Mutations in a nanobody modelled against molybdopterin synthase

The target, the catalytic subunit of a bacterial molybdopterin synthase: MKVRLVRGPIDVAEMRARALSPNDGAVSVFEGAVRAEGDPDPIVALEYSAYEEMAIREMEKIREEALGRFAASDVLLVHRLGRLEVGEVSVAVVVAAPHRDAAFAACRFAIDELKAKAPIWKKEIRRGGGGAWVEPVEGA

The starting nanobody: QVQLQESGGGLVQAGGSLRLSCAASGNVSSIVVTGWYRQAPGKEREFVAAITRRGKTYYADSVKGRFTISRDNAKNTVYLQMNSLKPEDTAVYYCASNVGEYWGQGTQVTVSS

The predicted pose of the binder on its target:
């Protein structure tokens, strides 16, 4: 599967191995990781939820558009759902291409579109208790 | 805490229309997305439609083109306009916020042939 929602750790090395072919001279990888932020009540975890069937459809459209706009050979998109601790990877994009310009451009396009369009939300969980859902904004 | 109150359900003939409302109260600023689900007797609850705080909409294929979700921020209310209703749309309709963090009580929609 080129596009996936998973509830366990993302195997980025496996994605990279599946994407790269003999005709490819470049691979670009983006990993989004949960980071601790906030003072004095830092984030300790994120909980990701999605309208799953629709999230897959949006991610497939993004993949198809990335392949159609850029000279990339393959684009893989994986997003993790459920509770993630600080440091865990929530999203990975892997692009294989003959040349680096297409690898960078398609990878950047795919992650920007995923964050803007996919029906995936996160809830920030803080040490002091409580949680707050965050609506994604572009560039975040 | 968020409370959701559905209204607008009822009995309607096939081909008819209904408008469901979901009024939110409590900590409404915490809501980033509001959706409608439905559950027919003997079936699993299924997604119908959702609208984000910024107005982006999502629809299940079975209702696309017939149902319209909208919102009125001044009233903290989300609407589901249901047109061209079919007997298979008969279900209890539930409003939910934040992908199922909070749920309303449900409102019955019955479409007679």

The site spanned the target's strand residues Ser49, Ala50, Trp121, Lys123 and Trp133, helical residues Met54, Arg57, Glu58, Ala116 and Lys117, and loops bearing Tyr51, Ala118, Pro119 and Val134 to Val137. All structures and effects on binding here are computed estimates, and none was measured. Numbering is sequential along each chain rather than by an antibody scheme.

The first mutant was V32K/K56M. The binder's Val32, in CDR1, lay against target Trp133 and Glu135, and its Lys56, in CDR2, hydrogen-bonded to the backbone of target Lys117. The predicted outcome for engagement of the target was a large loss. No reliable pose emerged; crowding at position 32 or loss of the hydrogen bond could have been responsible.

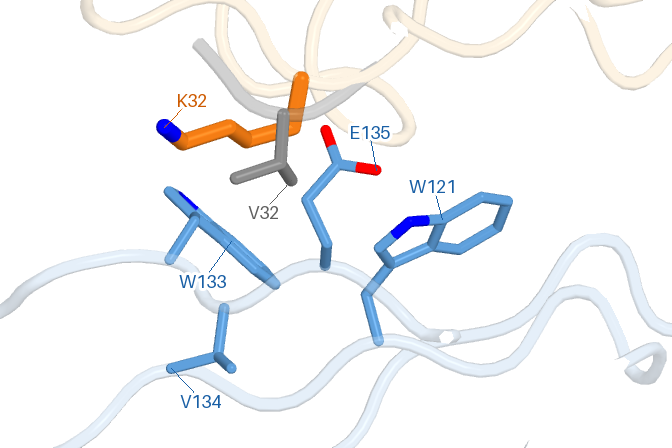
V32K beside target Trp121, Trp133 and Glu135, with the old side chain gray, the new one orange and target residues blue. These views use one predicted model apiece and draw its polar contacts as dashes; only those that persist from model to model count as bonds in the text.

V32Q/V99I changed the same valine along with Val99 in CDR3, which rested on target Ser49, Ala50, Tyr51 and Trp121. The binder bearing this pair was predicted to underperform the running best. Gln32 kept target Trp133 but lost Glu135, and Ile99 lost target Ala50, suggesting that the longer side chains fitted less snugly.

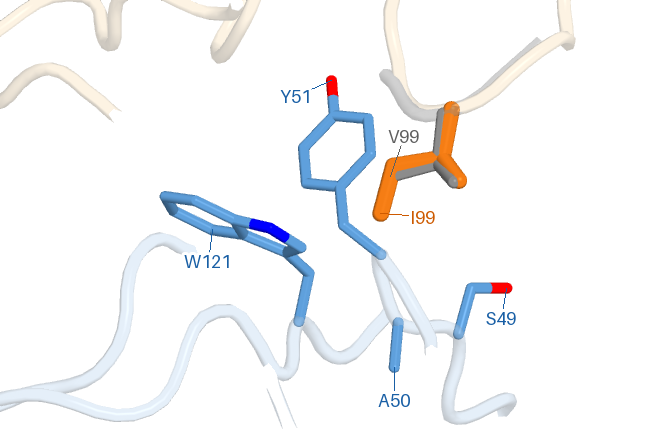
V99I with target Ser49, Ala50, Tyr51 and Trp121.

R53H/Y58A altered CDR2, where Arg53 formed a salt bridge with target Glu135. The binder's Tyr58 covered target Met54, Pro119 and Trp121 and hydrogen-bonded to the Lys117 backbone. The pair was predicted to be strongly unfavorable for binding. The complex could not be placed with confidence. Stripping an aromatic ring from a hydrophobic patch was a plausible cause, though this mutant could not separate the two mutations.

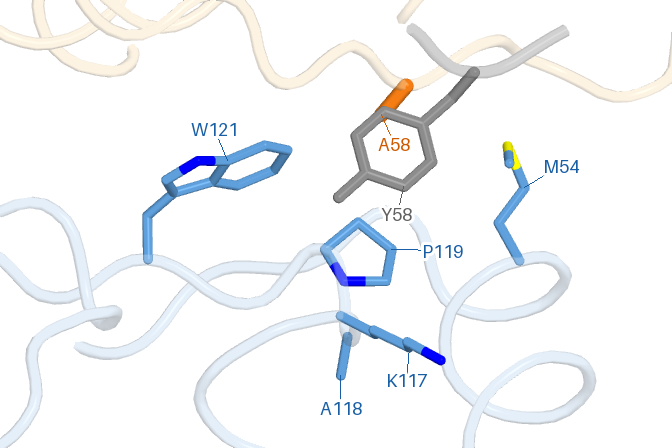
Y58A with target Met54, Lys117, Pro119 and Trp121.

T52M/N98I replaced Thr52 in CDR2, hydrogen-bonded to target Glu135, and Asn98 in CDR3, which touched target Trp133. This mutant was expected to bind far less tightly than the running best. Its pose was uncertain. Both mutations put larger hydrophobic groups in place of small polar ones, and either might have disturbed its loop.

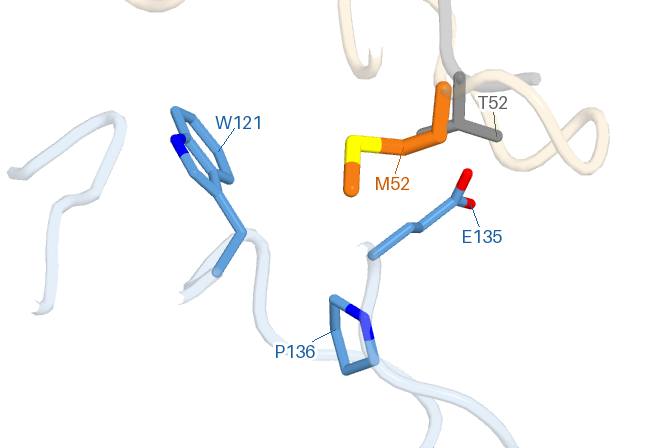
T52M with target Trp121, Glu135 and Pro136.

V32Y put an aromatic ring where the binder's valine met target Trp133 and Glu135. The computed outcome was a loss, with no dependable pose. This single mutation showed that a change at position 32 could hurt by itself. Since lysine and glutamine had also appeared in poorer mutants, the position probably suited a compact side chain.

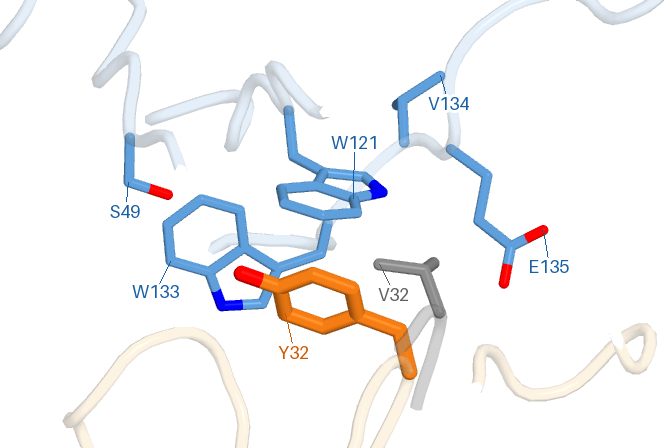
V32Y with target Trp121, Trp133 and Glu135.

V33P/N98P introduced prolines at the binder's Val33, which contacted target Tyr51 and Trp121, and Asn98, beside target Trp133. The resulting binder fell far below the running best in the predictions. No trustworthy contacts could be read. Proline restricts the backbone and removes its amide hydrogen, so either CDR1 or CDR3 may have lost its shape.

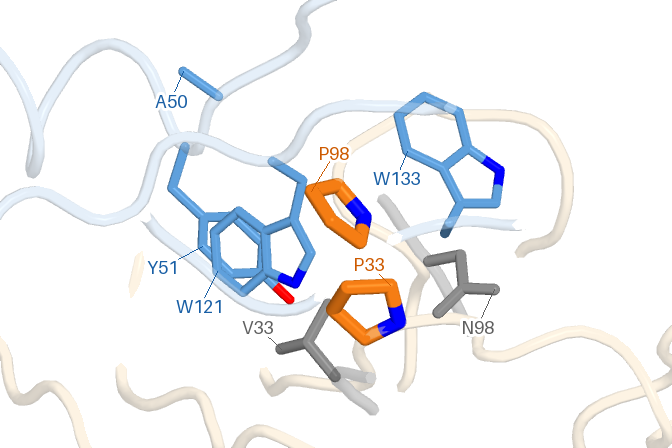
V33P and N98P with target Tyr51, Trp121 and Trp133.

G35A/V99L enlarged the binder's Gly35, which only grazed target Tyr51, and Val99, over target Ser49 to Tyr51 and Trp121. The pair was predicted to be neutral for binding and was not kept. Ala35 settled against target Tyr51, and Leu99 retained the valine's contacts while reaching target Trp133. Contact with target Trp121 passed from the binder's Tyr58 to its Thr52. There appeared to be room at position 99, although the added contacts brought no net gain.

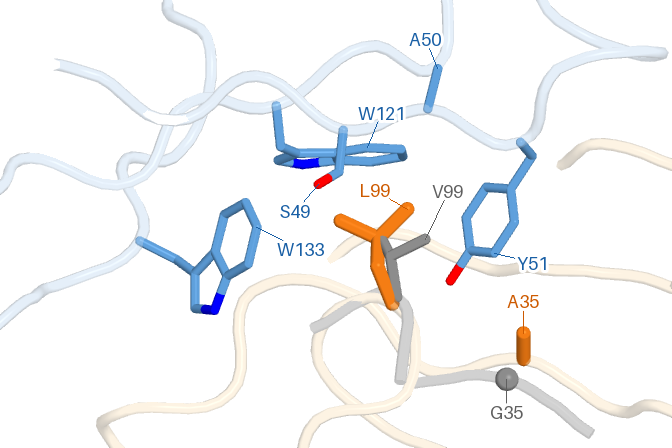
G35A and V99L with target Ala50, Tyr51, Trp121 and Trp133.

G35D/K56V changed that glycine near target Tyr51 and the lysine bonded to the target's Lys117 backbone. This mutant was expected to bind less tightly than the running best. Asp35 touched and hydrogen-bonded to target Tyr51, and the binder's Arg54 gained a salt bridge with target Glu138, but Val56 made no lasting contact. The lost backbone bond, or the cost of partly burying an aspartate, may have outweighed the gains.

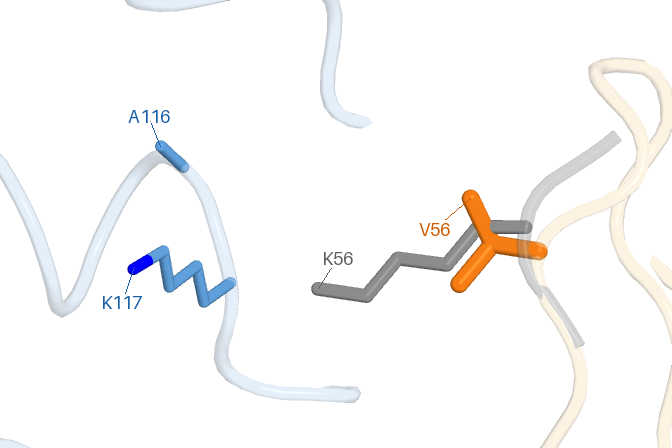
K56V with target Ala116 and Lys117.

Y59Q/N98Y replaced Tyr59 in CDR2, which just brushed target Met54 and Arg57, and Asn98, against target Trp133. The modelled outcome for engagement was a large loss, and the binder's placement was unreliable. Isoleucine, proline and tyrosine at position 98 had now all accompanied large losses. That suggested a role for the asparagine, perhaps in shaping CDR3, though it had never been changed alone.

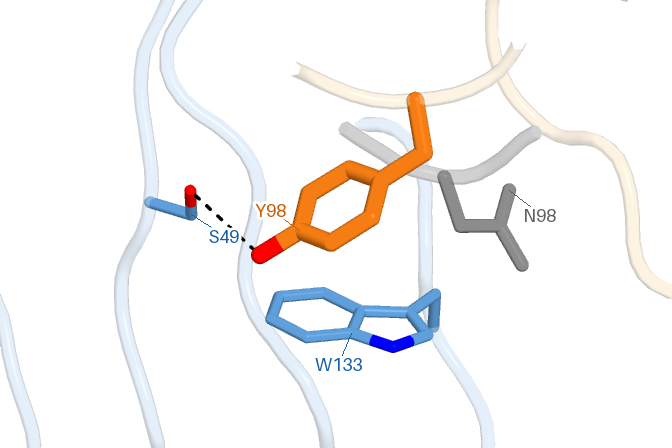
N98Y with target Ser49 and Trp133.

R54K shortened a CDR2 side chain that lay along target Glu135 and Val137. The binder bearing it was predicted to perform like the running best, which stayed unchanged. Lys54 only skimmed target Glu135 and Pro136, so the arginine's close packing seemed dispensable, at least with the positive charge retained.

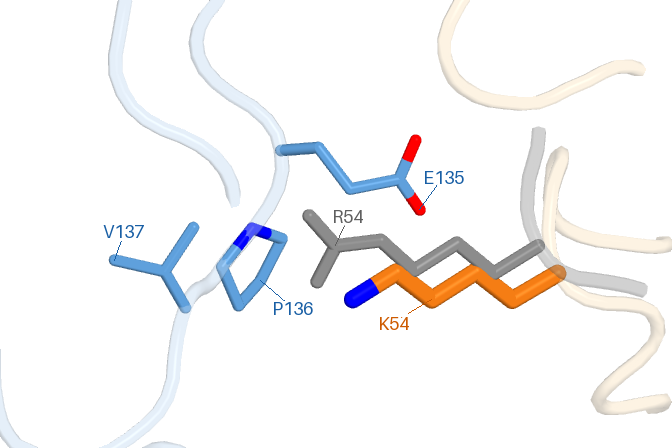
R54K with target Glu135, Pro136 and Val137.

T52S/Y58W trimmed the threonine bonded to target Glu135 and enlarged the tyrosine that covered target Met54, Pro119 and Trp121 and bonded to the Lys117 backbone. The pair was predicted to be favorable for binding and became the running best. Ser52 kept the Glu135 hydrogen bond, while Trp58 covered the same patch without the backbone bond. The broader indole may have filled this hydrophobic surface better, and the serine may have eased the fit, but neither mutation was isolated.

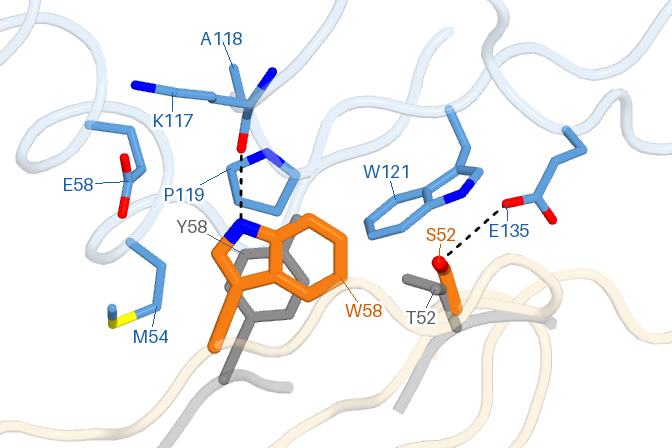
T52S and Y58W with target Met54, Pro119, Trp121 and Glu135.

R53H was then made on this background, where the binder's Arg53 touched target Glu135 and formed a salt bridge with it. Taken alone, the mutation was expected to leave binding about as tight as in the running best, and it was not adopted. His53 made only glancing contact with Glu135. The salt bridge therefore seemed to contribute little, which pointed toward Y58A as the main cause of the earlier R53H/Y58A loss.

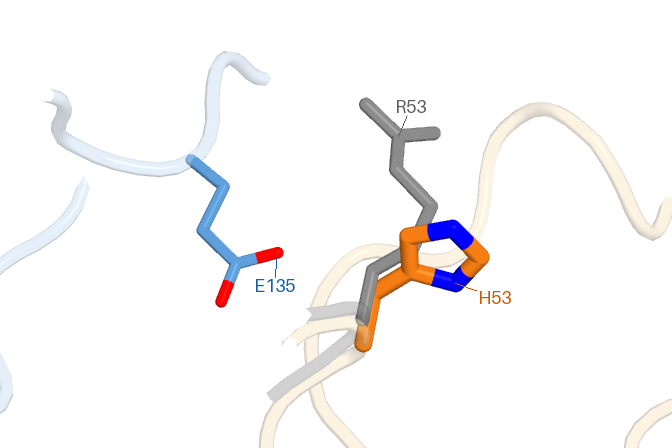
R53H with target Glu135.

R54V/N98L placed branched hydrophobic residues at the binder's Arg54, next to target Glu135, and Asn98, next to target Trp133. The predicted outcome was a large loss, with no credible pose. This fitted the pattern at position 98, although removing a positive charge near the target's acidic loop could also have contributed.

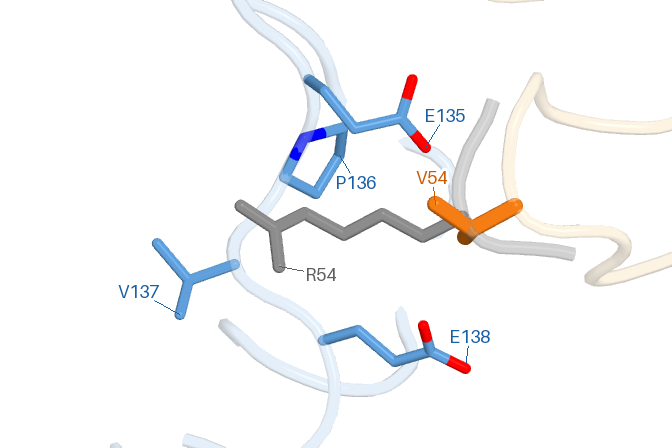
R54V with target Glu135, Val137 and Glu138.

S52T/W58F restored threonine in place of the serine bonded to target Glu135 and shrank the ring lying over target Met54, Pro119 and Trp121. This binder was computed to underperform the running best. Thr52 lacked the hydrogen bond and only grazed target Trp121, and Phe58 lost target Met54, although the binder's Lys56 regained its bond to the target's Lys117 backbone. The result was consistent with a preference for serine paired with the larger ring.

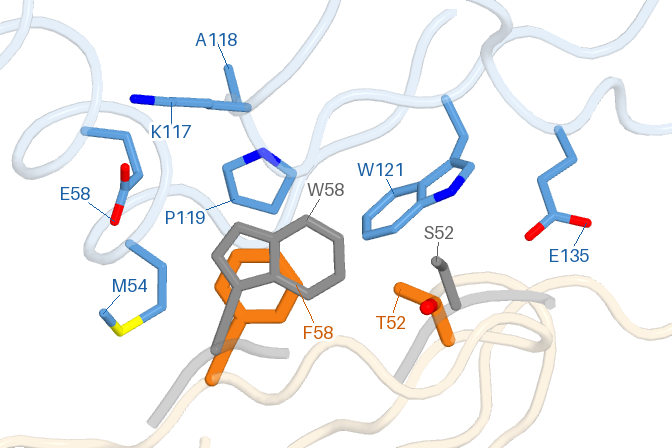
S52T and W58F with target Met54, Pro119, Trp121 and Glu135.

K56R/V99F changed the binder's Lys56, then resting against target Lys117, and Val99, over target Ser49 to Tyr51 and Trp121. The mutant was expected to bind more tightly than the running best and replaced it. Arg56 kept its contact with target Lys117, formed a salt bridge with target Glu58 and hydrogen-bonded to the backbone of Ala116 and Lys117. Phe99 added target Trp133 to the valine's contacts. The binder's Tyr37 lost target Tyr51, and its Arg53 lost the Glu135 salt bridge. A guanidinium group can bridge several acceptors and a phenyl ring suits aromatic surroundings, so either mutation could have helped. Leucine had also reached Trp133 without a net gain, so that contact alone was an incomplete explanation.

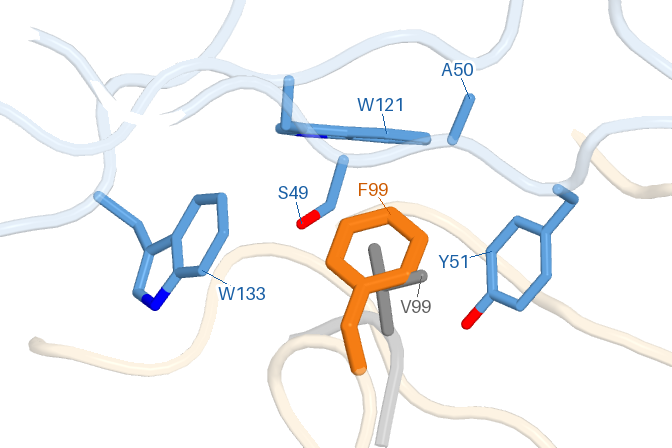
V99F with target Ser49, Ala50, Tyr51, Trp121 and Trp133.

Y59D put a carboxylate where the binder's tyrosine made marginal contact with target Met54 and Arg57. The predicted outcome for engagement was an improvement, and the mutation was carried forward. Asp59 formed a salt bridge with target Arg57 and hydrogen-bonded to it through its own backbone. The binder's Arg53 regained its packing and salt bridge with target Glu135 and its Trp58 reached target Glu58, while Arg56 lost the bond to target Ala116. Charge pairing, which the earlier glutamine could not offer, was the likely benefit.

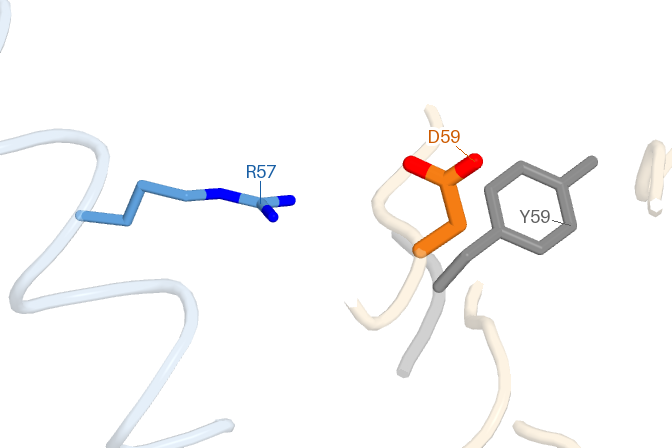
Y59D with target Arg57.

A50T/S52V added branched side chains in CDR2 at Ala50, against target Tyr51, and Ser52, by then against target Trp121. The pair was predicted to be strongly unfavorable for binding. Both new residues kept those partners, and the binder's Tyr37 gained a hydrogen bond to target Tyr51. However, binder Arg56 lost its packing against target Lys117, and binder Trp58 lost target Glu58 and a bond it had recovered to the Lys117 backbone. Binder Asp61 also came near the like-charged target Glu53. The extra bulk probably shifted CDR2 away from the target's helices.

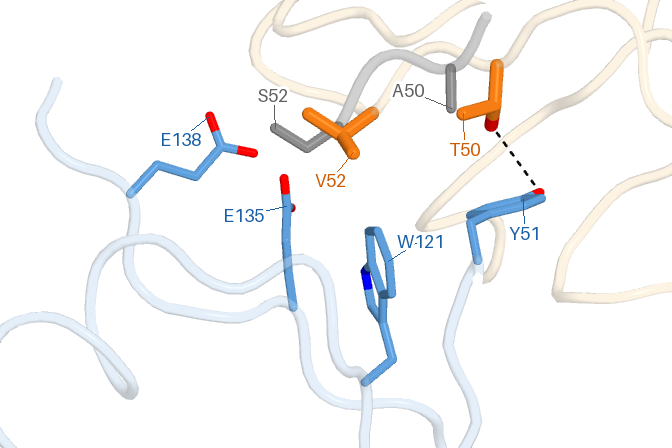
A50T and S52V with target Tyr51, Trp121 and Glu135.

A50L/R54I changed the alanine against target Tyr51 and the arginine that touched target Glu135 and hydrogen-bonded to the Pro136 backbone. This mutant was expected to bind less tightly than the running best. Leu50 still met target Tyr51, and Ile54 lay against target Glu135 and Val137 without the hydrogen bond. Binder Arg53 lost its packing with Glu135, and Arg56 lost its bond to the target's Lys117 backbone. Crowding at binder position 50 or loss of charge at 54 could each explain the result.

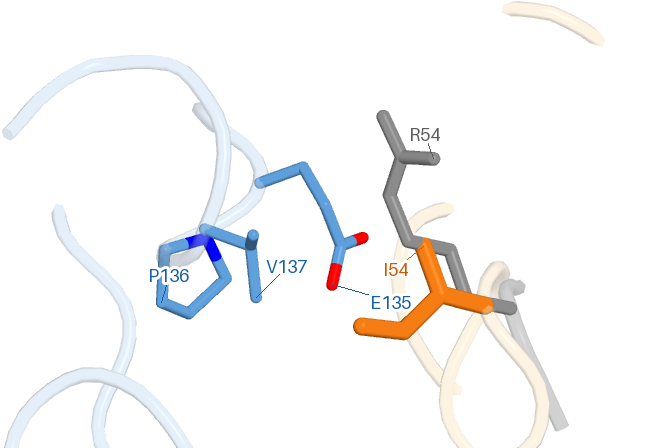
R54I with target Glu135, Pro136 and Val137.

The best design overall was T52S/K56R/Y58W/Y59D/V99F, which had a confidently modelled interface and was predicted to bind far better than the start.

Its sequence: QVQLQESGGGLVQAGGSLRLSCAASGNVSSIVVTGWYRQAPGKEREFVAAISRRGRTWDADSVKGRFTISRDNAKNTVYLQMNSLKPEDTAVYYCASNFGEYWGQGTQVTVSS

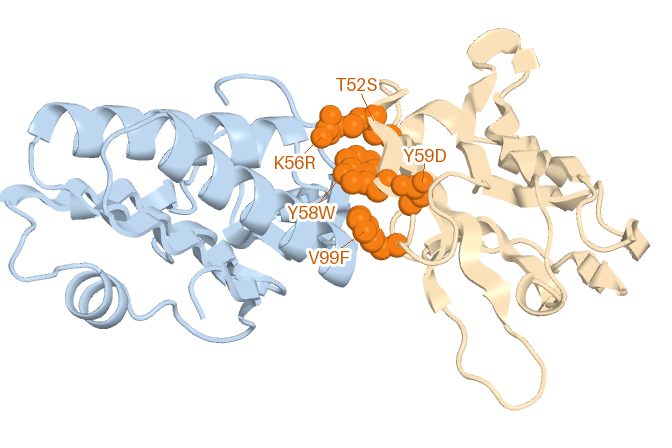
The whole final complex, with the target pale blue, the binder pale orange and side chains that differ from the start as orange spheres.

The predictions favored a binder that covered the target's hydrophobic surface with large aromatic side chains: tryptophan at binder position 58 over target Met54, Pro119 and Trp121, and phenylalanine at 99 among target Tyr51, Trp121 and Trp133. Around these they favored retaining compact binder residues, namely Val32, Val33, Ala50, Ser52 and Asn98. Binder Phe47 against target Tyr51 and Met54, and binder Glu101 against target Lys123 and Trp133, also belonged to the interface but were never varied.

At the edge, the predictions favored complementary charges: arginine at binder position 56 for target Glu58 and the Lys117 backbone, and aspartate at 59, alongside Asp61, for target Arg57. Only Y59D improved the prediction as a single mutation, so support for the other retained mutations came from pairs. The binder's arginines facing target Glu135 seemed less demanding, accepting histidine at 53 or lysine at 54. The changes to avoid, again judged mostly from pairs, were added bulk at binder positions 32, 50 and 52, a smaller side chain at 58, hydrophobic replacements at 54 and 56, proline at 33, and replacement of Asn98.